# Nanobody mutations against a DUF2945 domain-containing protein

The target is a DUF2945 domain-containing protein from Actinomadura bangladeshensis, and the sequence shown may be one domain of it.

Target sequence: MEQFSVGDHVRWNSEAGYVEGVIIKKHTKDVEYKGHMRRCSKDDPQYEIQSDKTDHVAMHKGKALTKL

Starting nanobody: QVQLVESGGGLVQAGGSLRLSCAASGRTFIVKNVGWFRQAQGKEREFVATIKLKSGSTYYTNSVKGRFTISRDDATNTVYLQMNSLKPEDTAIYYCAAALGRLSERRILEDDVNYWGQGTQVTVSS

Structure prediction before any mutation:
């Protein structure tokens, strides 16, 4: 499973097409994010990504991301 | 991916001045905010000042307003903290902090910080 680091530039596919951003947090333990519990583990982490174009921060698993 | 190195600390008499430097290296273009924190012996680390690198806007904790000035030199990837009218209460280890995302408040919270420097000691004698 591909893993990423804080500071990596990544992209993912959204309903509006590809979106790009910078990883700002890596979660390896379950975390509540915007009212939803997100399951995270050391082997299957989730990442907070600061969007390049907007103020939004997204949360995705590594399998959804491509390192740029 | 970003390294921060502080310098400029030392011993100074009350009423004196020091300028701290925070030199950034690595992938510095991803950094959005730089700030200074300090930790006195036996106390929690506290926010001192921040600068947003895009806009240049600054924010200070109340106890240092009018005495400390944060600034930057983009050509050298260095952020400064000019500390004037120093008091014994300013004695602490000063840490440079970098944040890659937008801040949740006007100041940098510890949870916003992605990279820390090693710290530099400032000692203000009476």
């Amino acid at each position: 499973m591909e893993q990423f680091s804080v500071g990596d530039h990544v992209r993912w596919n959204s309903e509006a097409g590809y979106v790009e951003g910078v990883i700002i947090k890596k979660h390896t333990k379950d975390v509540e994010y915007k009212g939803h519990m997100r399951r995270c583990s050391k082997d299957d982490p989730q990442y907070e990504i600061q969007s390049d174009k907007t103020d939004h921060v997204a949360m995705h698993k590594g399998k959804a991301l491509t390192k740029l | 991916q970003v390294q921060l190195v502080e310098s400029g600390g030392g011993l100074v008499q009350a009423g004196g001045s020091l300028r701290l430097s925070c030199a950034a290296s690595g992938r510095t273009f991803i950094v959005k905010n730089v700030g200074w924190f300090r930790q006195a012996q036996g106390k929690e680390r506290e926010f001192v000042a921040t600068i947003k690198l895009k806009s240049g806007s600054t924010y200070y904790t109340n106890s240092v307003k009018g005495r400390f000035t944060i600034s930057r030199d983009d050509a050298t990837n260095t952020v400064y903290l000019q500390m004037n009218s120093l008091k014994p209460e300013d004695t602490a280890i000063y840490y440079c902090a970098a944040a890659l995302g937008r801040l949740s408040e006007r100041r940098i919270l510890e949870d916003d910080v992605n990279y820390w420097g090693q710290g530099t000691q400032v000692t203000v004698s009476s």

The site comprises target strand residues Gly7 to His9, Val22 to Lys25, Glu48, Gln50, Ser51 and Val57, and loop residues Val6 and Asp52 to Asp55. The nanobody approaches through CDR1, CDR3 and its N-terminal Gln1. Numbering is sequential along each chain and follows no antibody scheme.

All structures and binding effects here, however plausible, are computed rather than measured. Each round is compared with the parent sequence, the best design up to that point.

## Round 1: R102K

Binder Arg102, in CDR3, hydrogen-bonds through its backbone to target Gln50 and forms a close-packed salt bridge with Asp55. With lysine here, predicted affinity is essentially unchanged, and the parent sequence stays. Lys102 keeps the backbone bond, packs against Gln50 and Asp55, and bonds to the backbones of Asp52 and Thr54, perhaps offsetting the lost salt bridge.

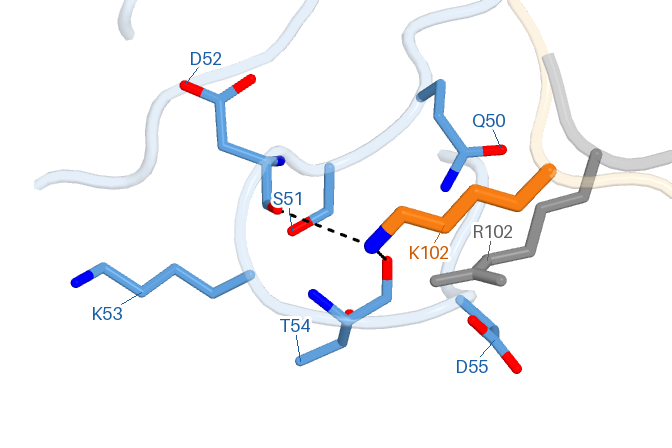
R102K beside target Gln50 to Asp55, with the old side chain gray, the new one orange and target residues blue. Each close-up shows one of several predicted models, with close polar atoms joined by dashes; only those that persist from model to model count as bonds in the text.

## Round 2: Y115L

Tyr115 of CDR3 hydrogen-bonds to the backbone of target Val6. Leucine is expected to reduce affinity sharply and is discarded. No reliable pose emerges, possibly because leucine lacks both the aromatic ring and the hydroxyl.

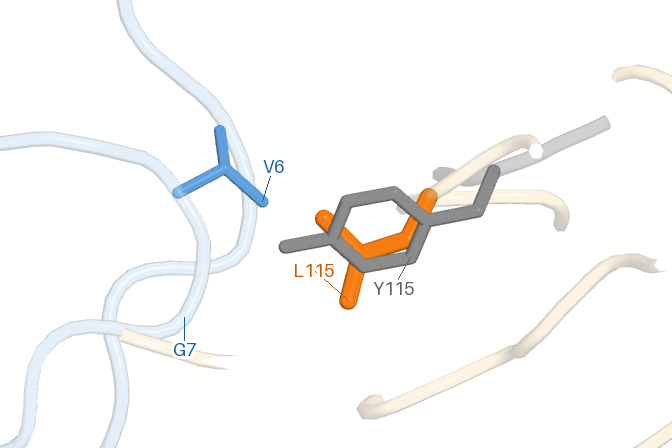
Y115L with target Val6 and Gly7.

## Round 3: R27W

In CDR1, Arg27 donates a hydrogen bond to the backbone of target Gly7. The tryptophan variant is far less likely to bind, by the model, and is dropped. Its placement is uncertain; a rigid indole may be unable to reach the backbone as flexible arginine does.

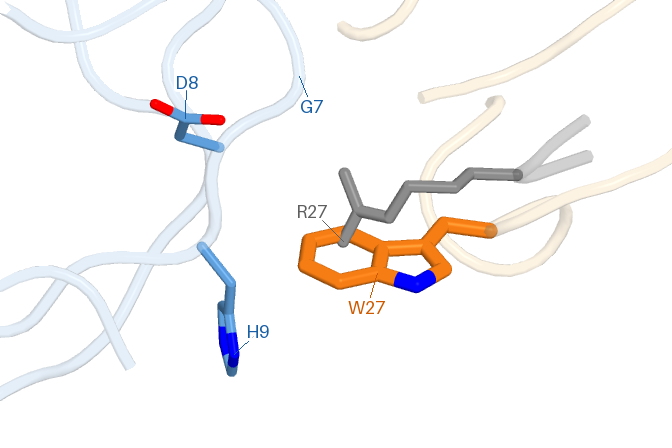
R27W with target Gly7, Asp8 and His9.

## Round 4: D111Y

CDR3 Asp111 forms a salt bridge with target Lys25. Substituting tyrosine leaves the modelled interface about as good as before, so the parent sequence stands. Tyr111 packs against Lys25 and bonds to it through its own backbone, suggesting that the charge pair is replaceable.

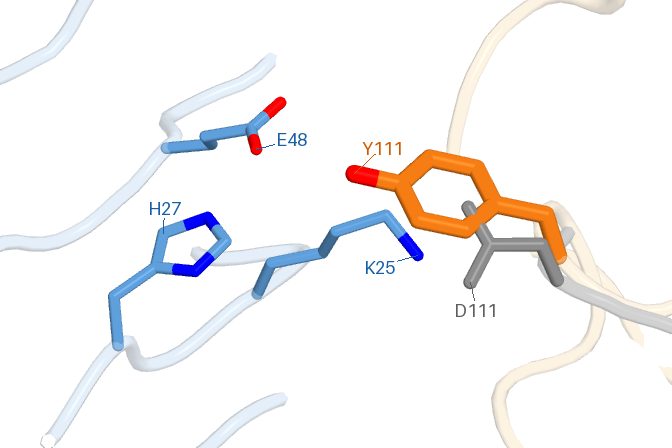
D111Y with target Lys25, His27 and Glu48.

## Round 5: R102Y

Tyrosine replaces binder Arg102, the partner of target Gln50 and Asp55. Predicted affinity holds steady, and the mutation is not adopted. Tyr102 gives up Asp55 but lies against Gln50 and retains the backbone bond, which may matter more than the charge.

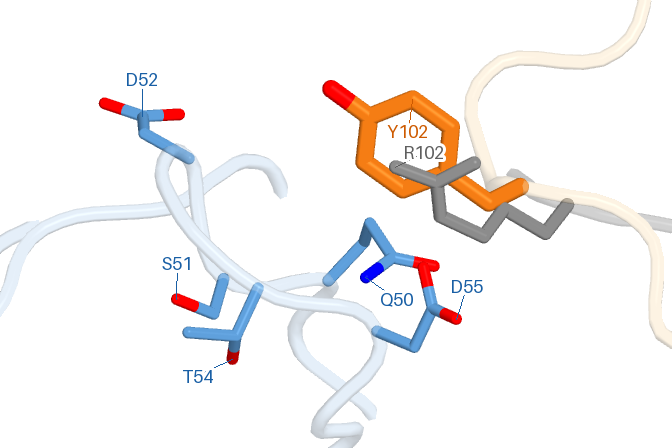
R102Y with target Gln50, Ser51, Asp52, Thr54 and Asp55.

## Round 6: R102T

Threonine shortens the same binder side chain, which as arginine reaches target Asp55. By the model, binding is about equally likely, and arginine remains. Thr102 keeps the backbone bond and adds side-chain hydrogen bonds to Gln50 and Asp55, while binder Ile30 gains packing against target Val22. A small polar residue apparently suffices.

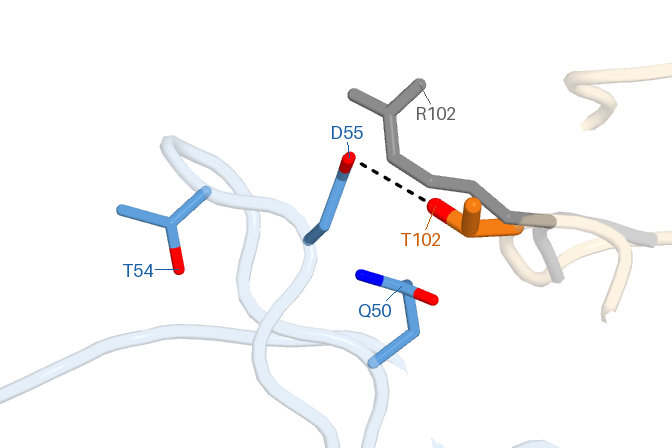
R102T with target Gln50, Thr54 and Asp55.

## Round 7: R27W, L100F and Y115F

Binder Arg27 and Tyr115 bond to the backbones of target Gly7 and Val6, respectively, while CDR3 Leu100 grazes those residues and Val22 to Ile24. Predicted affinity decreases steeply, and the set is rejected. There is no dependable pose. R27W alone has a similar effect, so neither phenylalanine can be judged.

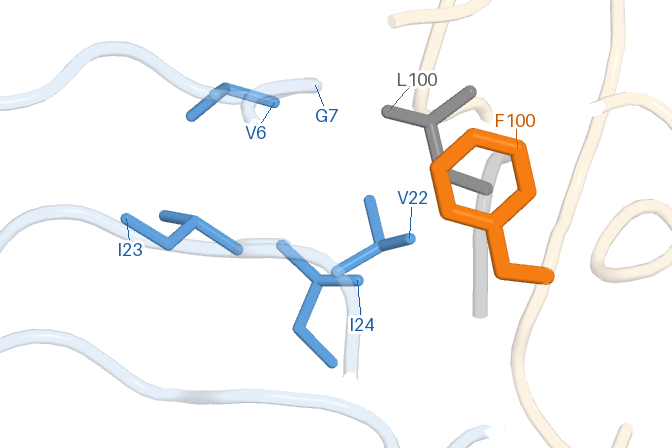
L100F with target Val6, Gly7 and Val22 to Ile24.

## Round 8: I30Q, R102Y and Y115W

Ile30 of CDR1 rests on target Gly7, binder Arg102 engages Gln50 and Asp55, and binder Tyr115 bonds to Val6. The modelled interface deteriorates, leaving the parent sequence in place. The variant cannot be placed confidently. Since R102Y alone is neutral, suspicion falls on the polar Gln30, the bulkier Trp115 or the combination.

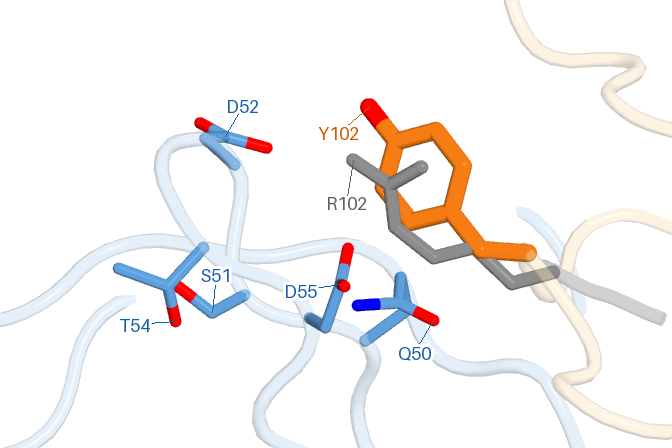
R102Y with target Gln50, Ser51, Asp52, Thr54 and Asp55.

## Round 9: L100R, N114Q and Y115R

In CDR3, Asn114 packs against target Val6 and bonds to the Ile24 backbone, Leu100 skims both residues, and Tyr115 bonds to Val6. Together the mutations are expected to reduce affinity greatly, and none is kept. No convincing complex forms. Added positive charge may suit this largely nonpolar patch poorly, but the effects cannot be separated.

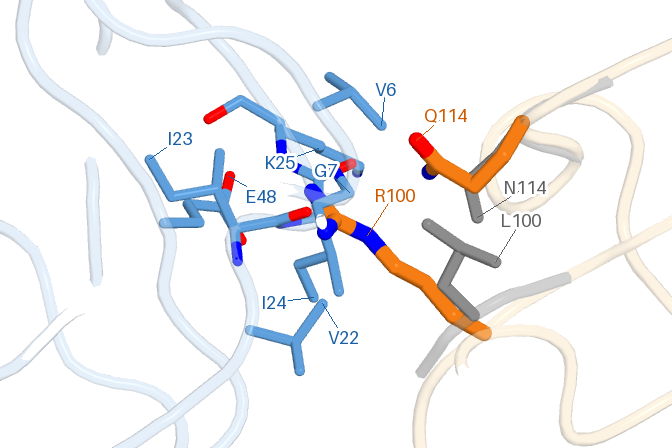
L100R and N114Q laid onto the parent pose, with target Val6, Gly7, Val22 to Lys25 and Glu48.

## Round 10: D111E

Glutamate lengthens binder Asp111, the salt-bridge partner of target Lys25. Predicted affinity hardly moves, and aspartate stays. Glu111 makes only marginal contact with Lys25, again implying that the bridge contributes little.

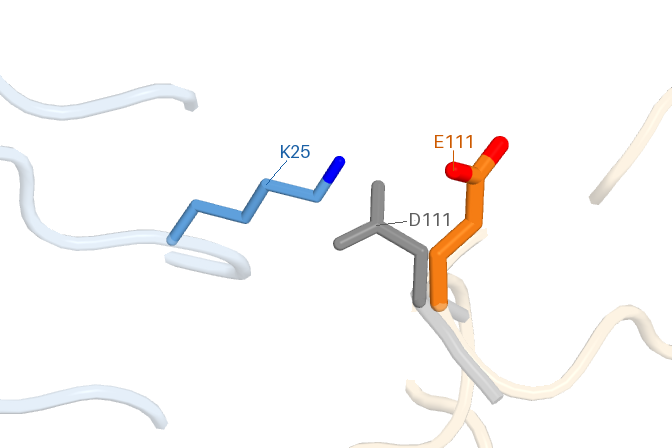
D111E with target Lys25.

## Round 11: N114I

Binder Asn114 touches target Val6 and hydrogen-bonds to the backbone of Ile24. With isoleucine, the modelled interface deteriorates severely, and the mutation is set aside. The pose is unresolved, but a branched hydrocarbon cannot supply the amide's hydrogen bond, a likely cause.

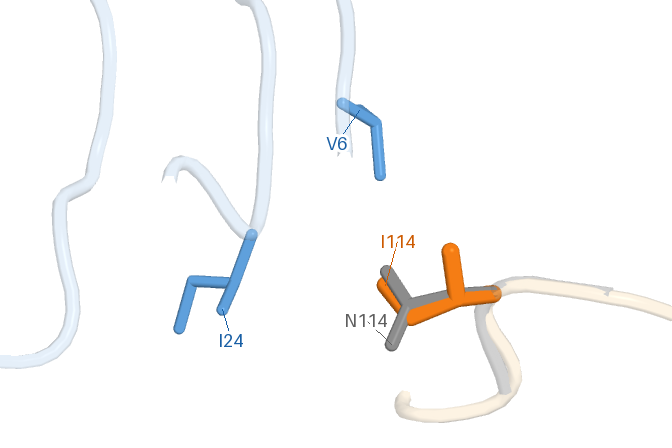
N114I laid onto the parent pose, with target Val6 and Ile24.

## Round 12: L100K

Binder Leu100 lightly contacts target Val6, Gly7 and Val22 to Ile24. By the model, lysine makes binding much less likely, so leucine is retained. No trustworthy pose results. This nonpolar patch probably favors a compact hydrophobic residue over a long, charged one.

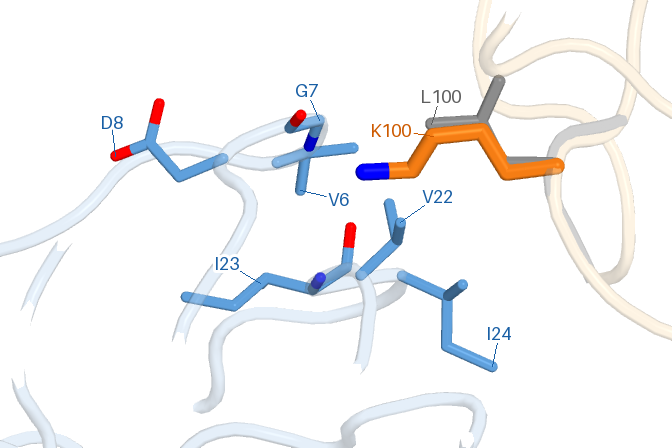
L100K laid onto the parent pose, with target Val6 to Asp8 and Val22 to Ile24.

## Round 13: K32N

CDR1 Lys32 only brushes target Gln50. Asparagine increases predicted affinity, and this variant becomes the parent sequence. Asn32 is just as peripheral, but binder Ile30, Leu100 and Arg102 now pack against target Val22, Ile24 and Thr54, respectively. The benefit seems indirect: a shorter, neutral side chain may let the loops settle closer.

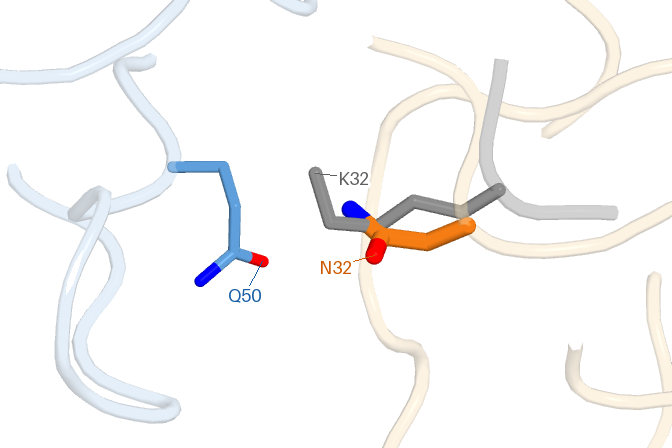
K32N with target Gln50.

## Round 14: S104K

Ser104 of CDR3 sits at the edge of contact with target Asp55. Lysine is expected to reduce affinity and is not carried forward. Lys104 lies near target Lys25, and the new packing of binder Leu100 and Arg102 disappears. In this pose, repulsion between like charges may displace the loop.

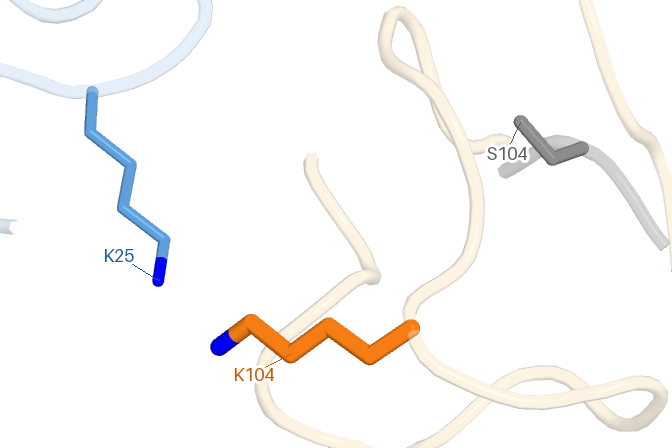
S104K with target Lys25, the old binder laid onto the new pose.

## Round 15: Y115E

In the current parent sequence, binder Tyr115 only grazes target Val6 and Gly7. Predicted affinity decreases markedly with glutamate, which is rejected. No credible pose is found. Such light contact does not explain the loss; given the leucine result, tyrosine may help support the shape of CDR3.

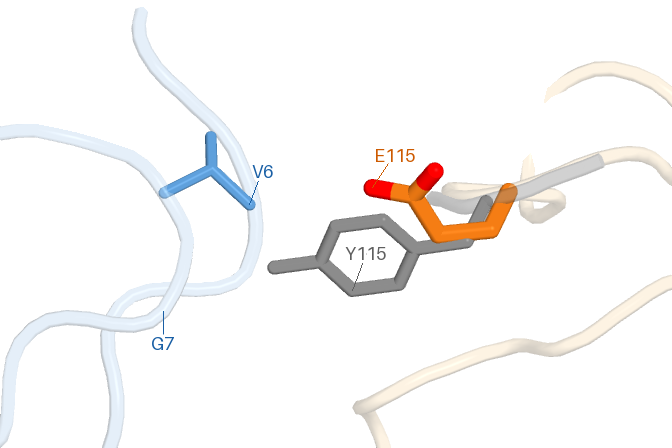
Y115E with target Val6 and Gly7.

## Round 16: K52Y, G101R and S104K

CDR2 Lys52 has no consistent target contact, CDR3 Gly101 skims target Ile24 and Gln50, and binder Ser104 skims Asp55. The modelled interface improves, and all three mutations enter the parent sequence.

Arg101 packs against target Ile24 and Val57, Lys104 forms a salt bridge with Asp55, and Tyr52 grazes Asp55. Binder Arg102 loses a bond to the Thr54 backbone. Arginine's long aliphatic stem plausibly covers surface that glycine leaves bare, and Lys104 now meets an opposite charge, unlike in round 14. No single mutation can be credited.

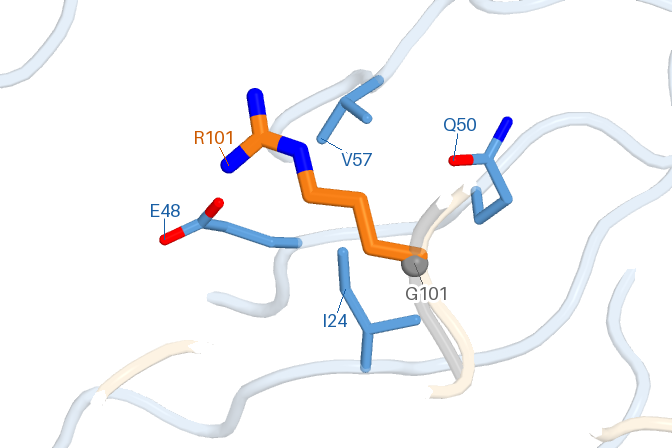
G101R with target Ile24, Glu48, Gln50 and Val57.

## Round 17: R102K

Binder Arg102 now packs against target Gln50, Thr54 and Asp55, bonds to Gln50 and the Asp52 backbone, and pairs with the Asp55 charge. Lysine is expected to enhance affinity and joins the parent sequence.

Lys102 keeps the Gln50 contacts and donates hydrogen bonds to the backbones of Ser51, Asp52 and Thr54. Its compact ammonium group appears to suit this loop. The same mutation is neutral in round 1; it may help here because binder Lys104 already pairs with Asp55.

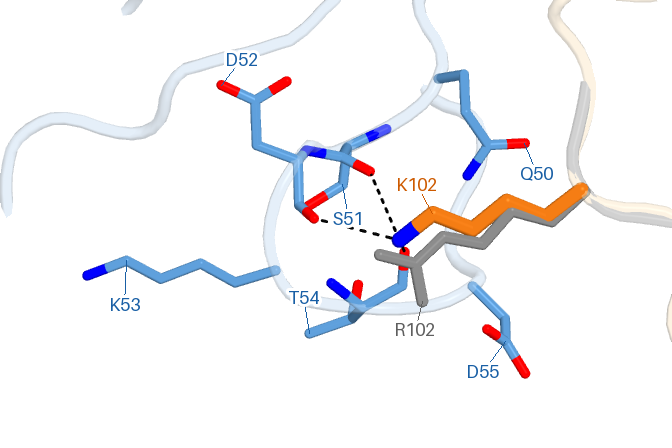
R102K with target Gln50 to Asp55.

## Round 18: K102E, K104L and Y115G

Binder Lys102 engages target Gln50 and the adjoining loop backbone, Lys104 pairs with Asp55, and Tyr115 brushes Val6 and Gly7. This variant is far less likely to bind, by the model, and is discarded. It has no reliable pose. An acid facing backbone carbonyls, the missing salt bridge and the loss of tyrosine could each contribute.

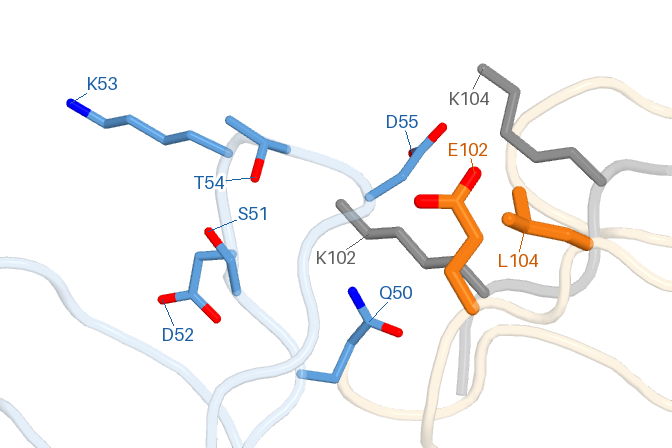
K102E and K104L laid onto the parent pose, with target Gln50 to Asp55.

## Round 19: L100Y

Binder Leu100 packs against target Ile24. On changing it to tyrosine, predicted affinity decreases greatly, so leucine stays. Tyr100 packs against Val6, Gly7 and Ile24, and binder Arg101 gains a salt bridge with target Glu48. These added contacts do not explain the decline, although the larger, more polar side chain may fit poorly.

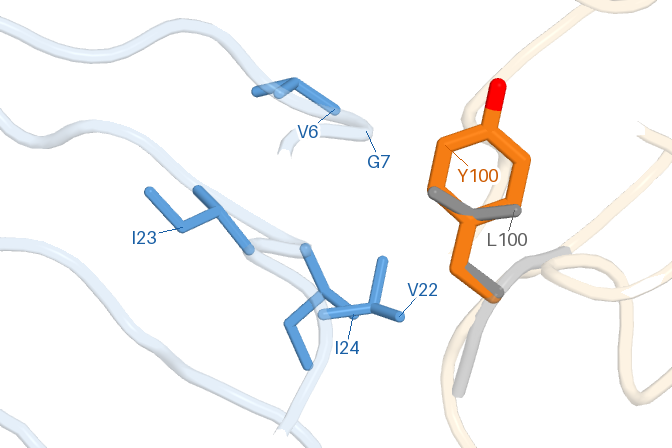
L100Y with target Val6, Gly7 and Val22 to Ile24.

## The final design and the target's preferences

The best design, from round 17, carries K32N, K52Y, G101R, R102K and S104K. Its modelled interface is confidently placed and greatly improved over the start.

Final nanobody: QVQLVESGGGLVQAGGSLRLSCAASGRTFIVNNVGWFRQAQGKEREFVATIYLKSGSTYYTNSVKGRFTISRDDATNTVYLQMNSLKPEDTAIYYCAAALRKLKERRILEDDVNYWGQGTQVTVSS

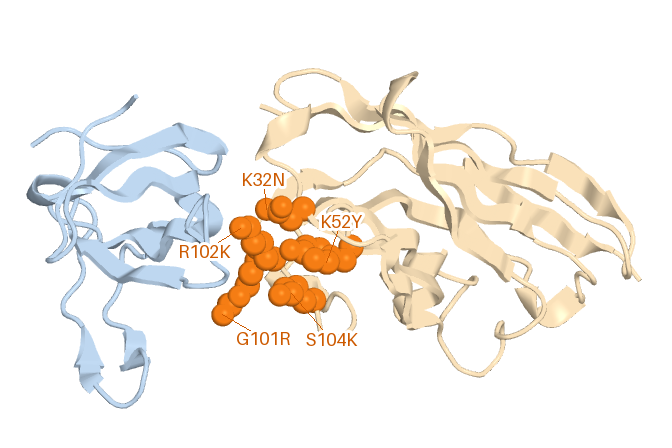
The final complex, with the target pale blue, the binder pale orange and side chains that differ from the start as orange spheres.

The predictions favor hydrogen bonds to exposed target backbone, from binder Arg27 to Gly7 and from Asn114 to Ile24. Between these, they favor compact hydrophobic residues, with Ile30 on target Gly7 and Val22 and Leu100 on Ile24. Binder Gln1 also bonds to target Asp8, though it is never varied. Tyrosine is preferred at binder position 115 despite its light contact, and asparagine over lysine at 32.

Toward target Gln50 to Asp55, binder position 102 holds its backbone bond with varied side chains. Lysine is favored there alongside Tyr52, Arg101 over target Ile24 and Val57, and Lys104 paired with Asp55. Binder position 111 is permissive.

The predictions disfavor tryptophan at binder position 27, isoleucine at 114, lysine or tyrosine at 100, leucine or glutamate at 115, and a lysine at 104 that ends up beside target Lys25 instead of Asp55.